Recognition of a Kordiimonas DUF6491 Family Protein by a Nanobody

The surface covered by the nanobody (VHH) in this study comprised a helical stretch of a DUF6491 family protein from Kordiimonas, together with neighbouring strands and loops. The target sequence may represent one domain of that protein. Binding was never measured: all structures and outcomes came from computation.

Target sequence: MMKALGTALVSCALVATAAAASDKGRDPEKVTKELAKYEQTGETKACIKVSRIRNTKVLDDYTIIFNGRNKTSYLVNLENRCHGLGFEESIAYTVRAGSLCRSDIFSVINRGGGFIRSTCGFASFEVMKKLPKDQQKNQPAQSE

Starting nanobody: EVQLVESGGGLVQAGGSLRLSCVASGIPFRNGALAWYRQPPGNERDWVATILRSIIMYADSVKGRFTVSRDNAKNTLYLQMNSLEPEDTATYYCWDLISNIWGQGTLVTVSS

A model of the two together, with the target as the first chain:
């Protein structure tokens, strides 16, 4: 019975910290504000062509948007926290046959020193269309 | 002008359920981003859940117990809260990202 040792006190503190930490790495206000600029099409792709990607936007440790041509963008919503991703906002990956696919490995690159901070896997790519700017804002009730 | 009005708060025993509503007025209720936050007594507001069209995100502390839904015809955001715990005691707010408007809140008290 002595093996139940002290763990209760440490476990209580760790449990409270772990519960709070379960949301760590997420920035729901930043993610929600950015995603409001898009309409999701309902289409999900396992792979996308890298030649169609114009830029990358990292929102938090779970969320990456690849912006492409013709107002088409791809949302990657990671299943597990990718440590450092949201802070560094810089990733590197190897392209195979011109495509980037679910489960492909990417590295988080430290912005200051350029070293690899962490290594993570992509999720599926959710296809989005960017809304016209007038549809991204809340409209007041119709006057006249 | 934009207004968000929460309702459905009250006193409930641990293990119980409540359904909160947030009625939006003055805005078209489209595929916009809407969220629930809560402020426990003496603490800062904590994110609870967000709905953006088909994407629904939950804080880990409420996942599996709370369900967000939306009725676009009624301009209403819902939060179904099940298996309530005393730690869920808070003032609950809805938030419209586009207008950056918060409701005035509805108090939920969960007694042990």
């Amino acid at each position: 019975m002595m093996k139940a040792l002290g763990t209760a006190l440490v476990s209580c503190a760790l449990v409270a910290t772990a519960a709070a930490a379960s949301d760590k790495g997420r920035d729901p206000e930043k993610v929600t504000k950015e995603l409001a600029k898009y309409e999701q099409t309902g289409e999900t792709k396992a792979c996308i062509k890298v030649s169609r990607i114009r830029n990358t936007k990292v929102l938090d440790d779970y969320t990456i948007i690849f912006n492409g041509r013709n107002k088409t963008s791809y949302l990657v919503n990671l299943e597990n926290r990718c440590h450092g991703l949201g802070f560094e906002e810089s990733i590197a990956y190897t392209v195979r046959a011109g495509s980037l696919c679910r489960s492909d490995i990417f590295s988080v690159i430290n912005r200051g020193g350029g070293f690899i901070r962490s290594t993570c896997g992509f999720a599926s790519f959710e296809v989005m269309k960017k809304l016209p700017k007038d549809q991204q804002k809340n409209q007041p009730a119709q006057s006249e | 002008e934009v207004q968000l009005v929460e309702s459905g708060g009250g006193l409930v025993q641990a293990g119980g359920s409540l359904r909160l509503s947030c009625v939006a007025s003055g805005i078209p209720f489209r595929n916009g981003a809407l969220a629930w936050y809560r402020q426990p007594p003496g603490n800062e507001r904590d994110w609870v859940a967000t709905i953006l069209r088909s994407i629904i995100m939950y804080a880990d502390s409420v996942k599996g117990r709370f369900t967000v839904s939306r009725d676009n015809a009624k301009n209403t955001l819902y939060l179904q809260m099940n298996s309530l715990e005393p730690e869920d005691t808070a003032t609950y707010y809805c938030w419209d990202l586009i207008s950056n408007i918060w409701g005035q809140g509805t108090l939920v008290t969960v007694s042990s």

Residues were numbered sequentially along each chain, not by an antibody scheme. Each trial mutated the parent sequence, meaning the best design up to that point. The starting nanobody could not be placed reliably on the target.

Trial 1. In silico, L97Q in the binder's CDR3 left affinity about the same. The new glutamine lay against T32 of the target helix and hydrogen-bonded to its backbone, which a leucine side chain cannot do. This contact brought no clear gain, and the parent was kept.

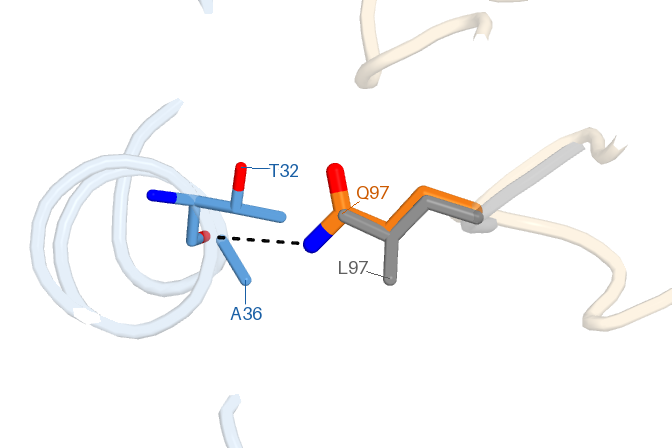
L97Q near target T32 and A36, with the old binder overlaid on the new pose; in the close-ups, old side chains are gray, new ones orange and target residues blue. Throughout, dashed lines are the polar contacts of just the one model drawn; some don't hold up in repeat predictions, and the text doesn't count them.

Trial 2. The binder carrying S99N, also in CDR3, roughly matched the parent in predicted binding. Neither serine nor the larger amide gave a dependable pose, and the mutation was dropped.

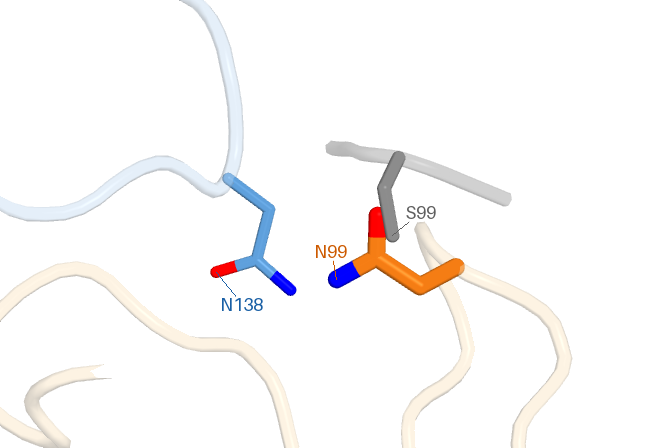
S99N with target N138.

Trial 3. Against the target, L52Y in CDR2 made for a worse predicted binder. A bulky aromatic replaced a branched aliphatic side chain, but with both poses uncertain, no contact could account for the decline. L52 stayed.

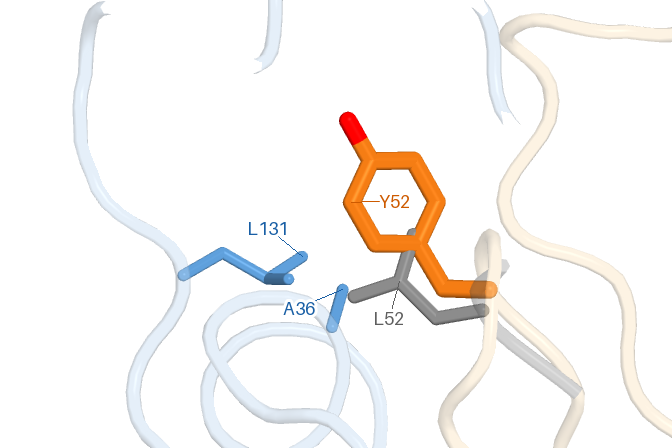
L52Y near target A36 and L131, with the old binder superimposed on the new pose.

Trial 4. In the model, L52N lowered affinity. Again the pose was unresolved, and leucine was retained. Since both tyrosine and asparagine fared worse, the position may have preferred a purely nonpolar side chain.

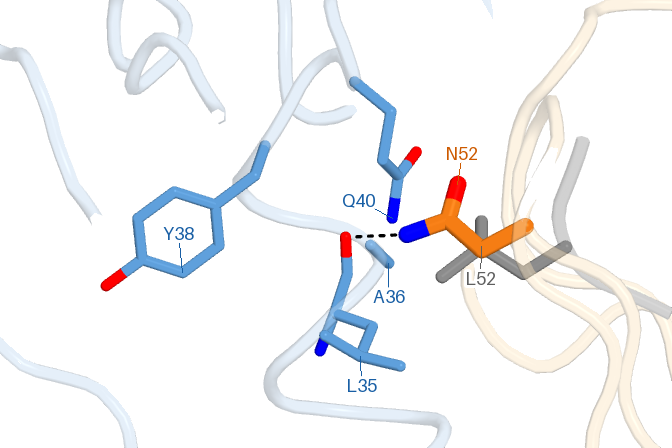
L52N with target L35, A36, Y38 and Q40.

Trial 5. The S99H variant was computed to bind about as well as the parent. Like asparagine, histidine offered different hydrogen-bonding groups in CDR3 without settling the placement, so S99 remained.

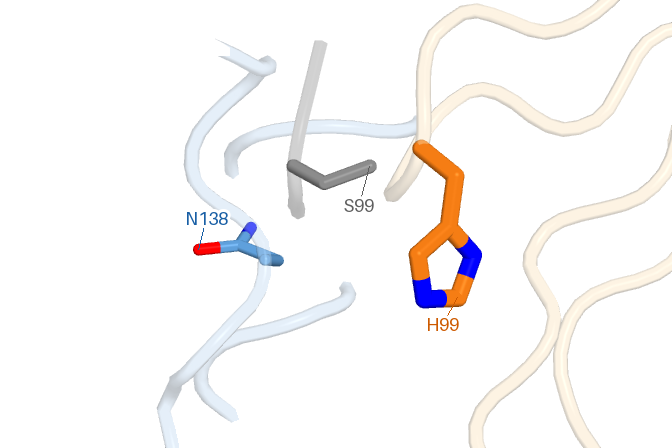
S99H with target N138.

Trial 6. G26N in CDR1 made for an essentially unchanged binder in the prediction. Replacing glycine adds a side chain and restricts the backbone, but no defined interface emerged and the parent stood.

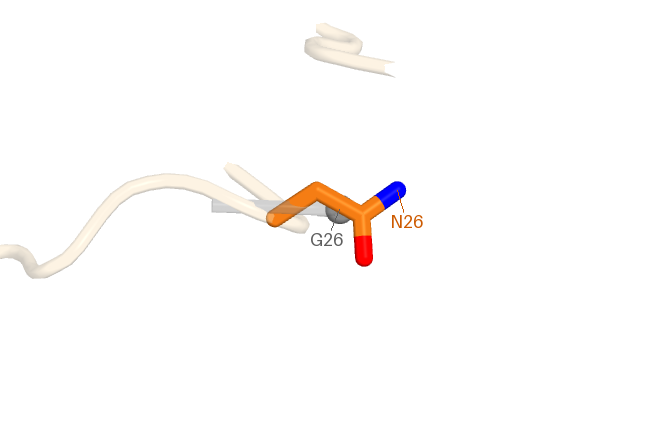
G26N, with the old binder overlaid on the new pose and no target residue close enough to draw.

Trial 7. By computation, M57K in CDR2 reduced affinity and was discarded. It put a positive charge on a flexible, nonpolar side chain. Losing hydrophobic character may have been the cost, although neither pose was firm enough to show this.

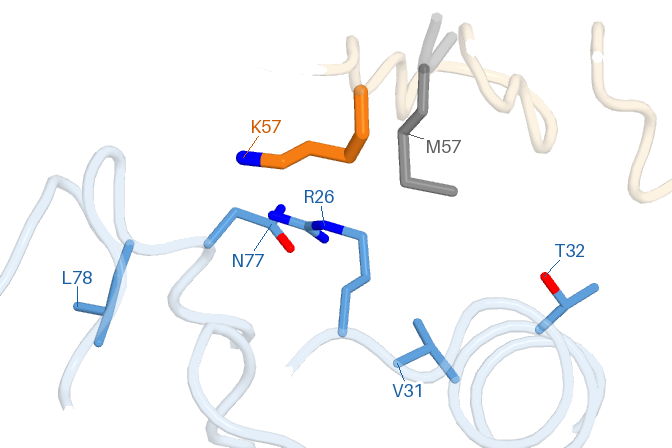
M57K with target R26, V31, T32, N77 and L78.

Trial 8. The binder bearing G26H performed much like the parent in modelled binding. The placement stayed ambiguous, and since neither substitution at this CDR1 position had helped, glycine was kept.

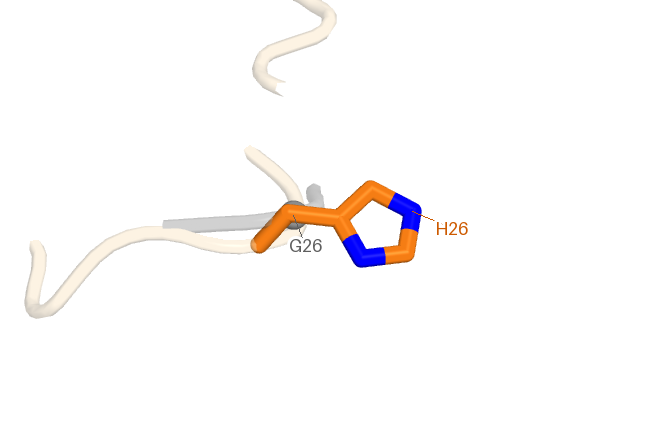
G26H, with the old binder superimposed on the new pose and no target residue within drawing range.

Trial 9. Against the target, I98D in CDR3 made for a far better predicted binder. A credible pose appeared, with the aspartate resting against target K137 and N138 and hydrogen-bonding to the N138 backbone. A small, charged acceptor plausibly suited this polar stretch better than isoleucine. The variant became the parent sequence.

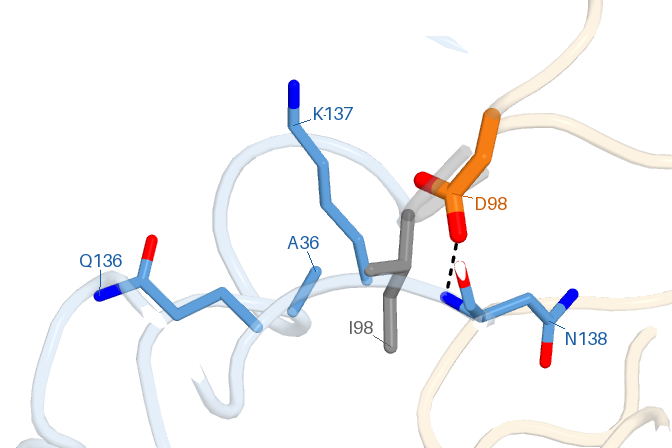
I98D with target A36, Q136, K137 and N138.

Trial 10. In silico, M57F lowered affinity. Phenylalanine touched V31 and L35 of the target helix, just as methionine had. Elsewhere, binder D98 lost its contact with target K137, and both D98 and binder N31 lost hydrogen bonds to target N138. The rigid ring may have shifted the binder without adding new partners. It was not adopted.

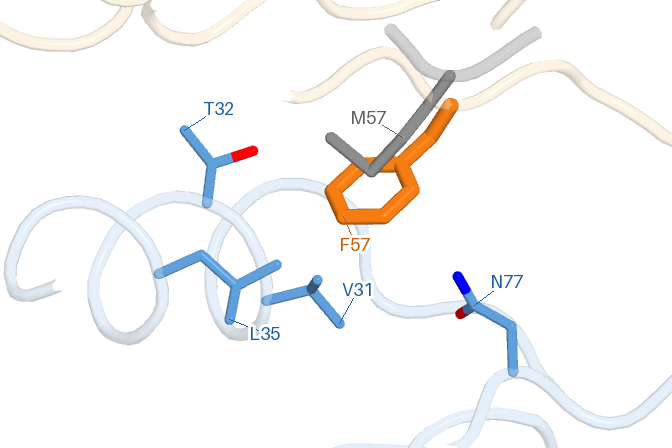
M57F with target V31, T32, L35 and N77.

Trial 11. The binder carrying D98N underperformed the parent in predicted binding. Asparagine still lay against target N138 but lost the backbone hydrogen bond and the K137 contact, and the bond from binder N31 to N138 also disappeared. Because the two side chains are similar in size, the carboxylate itself probably mattered, perhaps as a stronger acceptor beside a lysine. D98 was retained.

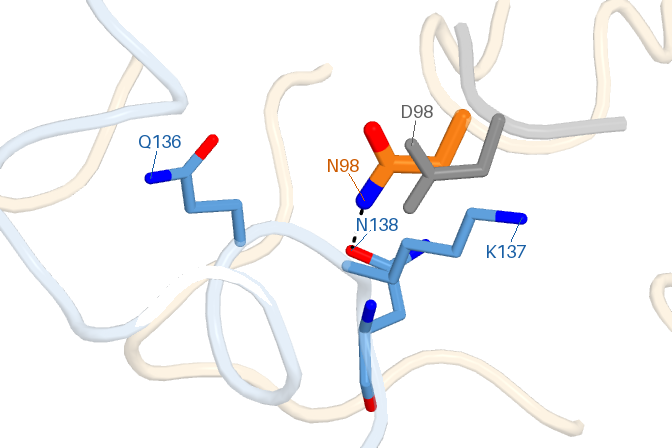
D98N with target Q136, K137 and N138.

Trial 12. L97Q, now alongside D98, made for a better binder in the model. Leucine had rested on target T32 and K33, whereas glutamine hydrogen-bonded to T32, and binder A33 and L52 closed onto that same threonine. A mutation that was neutral in trial 1 thus helped here, perhaps because D98 had already steadied the pose. Q97 joined the parent sequence.

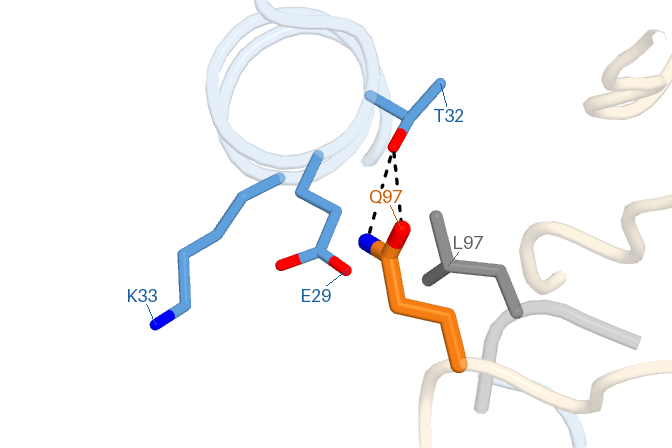
L97Q with target E29, T32 and K33.

Trial 13. On this updated parent, M57F was predicted to lower affinity. Methionine had contacted target P28 and V31, while the ring lay over V31, T32 and L35. Binder I55 meanwhile lost its contact with L35, suggesting that the ring displaced its neighbour. Methionine stayed.

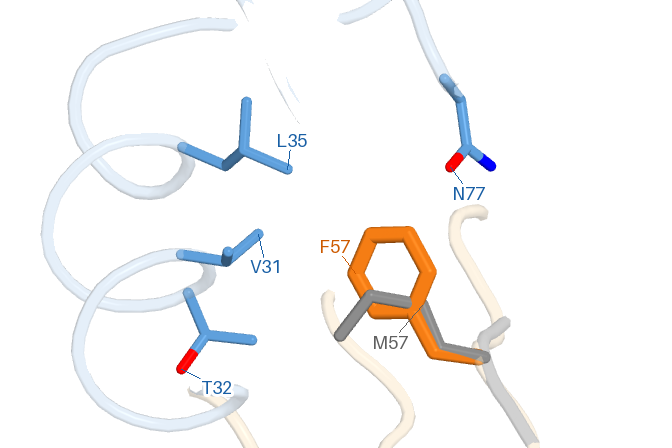
M57F near target V31, T32, L35 and N77, with the old binder overlaid on the new pose.

Trial 14. The binder carrying both I55F and M57F in CDR2 outperformed the parent in computed binding. I55 had reached only target L35 and Q40, but F55 also covered Y38, L75 and M128, a largely hydrophobic strand surface suited to a broad ring. F57 sat on V31 and L35, giving up methionine's contact with P28. Binder S54 gained a hydrogen bond to target Q40, while binder N31 lost one to the K137 backbone. As M57F alone had been harmful, the gain probably depended on F55, although I55F was never tried by itself. Both mutations were carried forward.

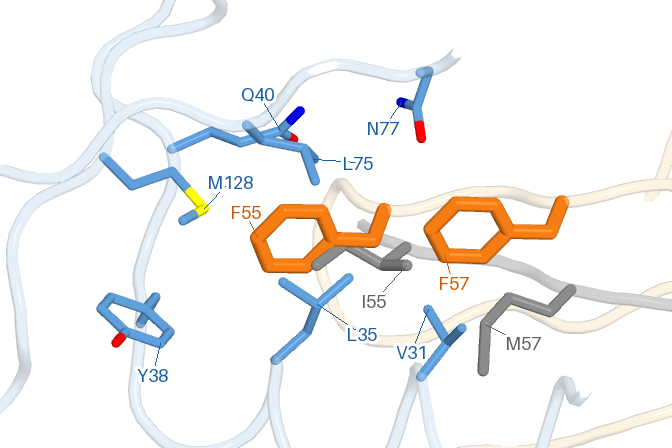
I55F and M57F with target V31, L35, Y38, Q40, L75, N77 and M128.

Trial 15. Against the target, F55L with F57W made for a far worse predicted binder. The phenylalanines had spanned helix and strands, but their replacements left no trustworthy pose. Leucine may have been too small for the strand surface, or tryptophan too large beside the helix; the paired change could not distinguish these possibilities. The parent was kept.

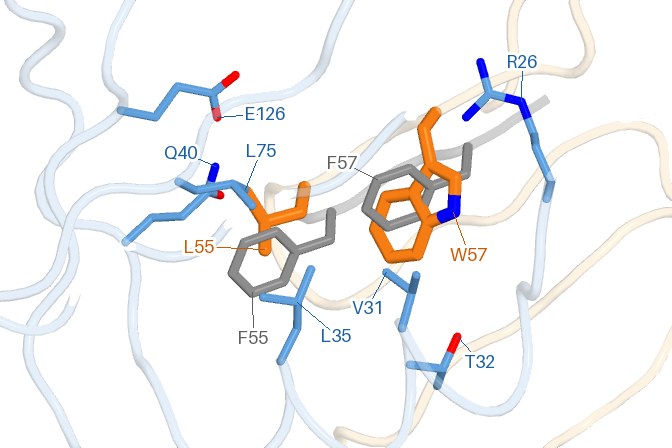
F55L and F57W with target R26, V31, T32, L35, Q40, L75 and E126.

The best design overall was that of trial 14, carrying I55F, M57F, L97Q and I98D. It had a confidently modelled interface and was predicted to bind far better than the starting nanobody.

Final nanobody: EVQLVESGGGLVQAGGSLRLSCVASGIPFRNGALAWYRQPPGNERDWVATILRSFIFYADSVKGRFTVSRDNAKNTLYLQMNSLEPEDTATYYCWDQDSNIWGQGTLVTVSS

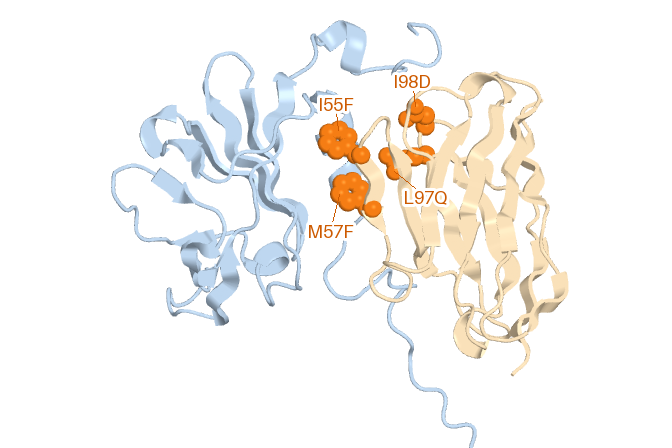
The final complex, with the target pale blue, the binder pale orange and side chains that differ from the start as orange spheres.

The predictions favored a binder that covered the target helix and reached onto the adjacent strands. Phenylalanine suited binder position 55, over target L35, Y38, L75 and M128, and suited position 57, over V31 and L35, only in its company. Target T32 took a hydrogen bond from binder Q97 and packing from A33, T50 and L52. At position 98, aspartate was preferred to isoleucine or asparagine, although it made no evident direct contact in the final complex.

Polar groups lined this core. Binder R53 hydrogen-bonded to the backbone of target L35, A36 and Y38, S54 to target Q40, and framework D60 formed a salt bridge with target R26, though none of these binder positions was varied. The predictions argued against tyrosine or asparagine at binder position 52, lysine or an unpartnered phenylalanine at 57, and leucine at 55 combined with tryptophan at 57.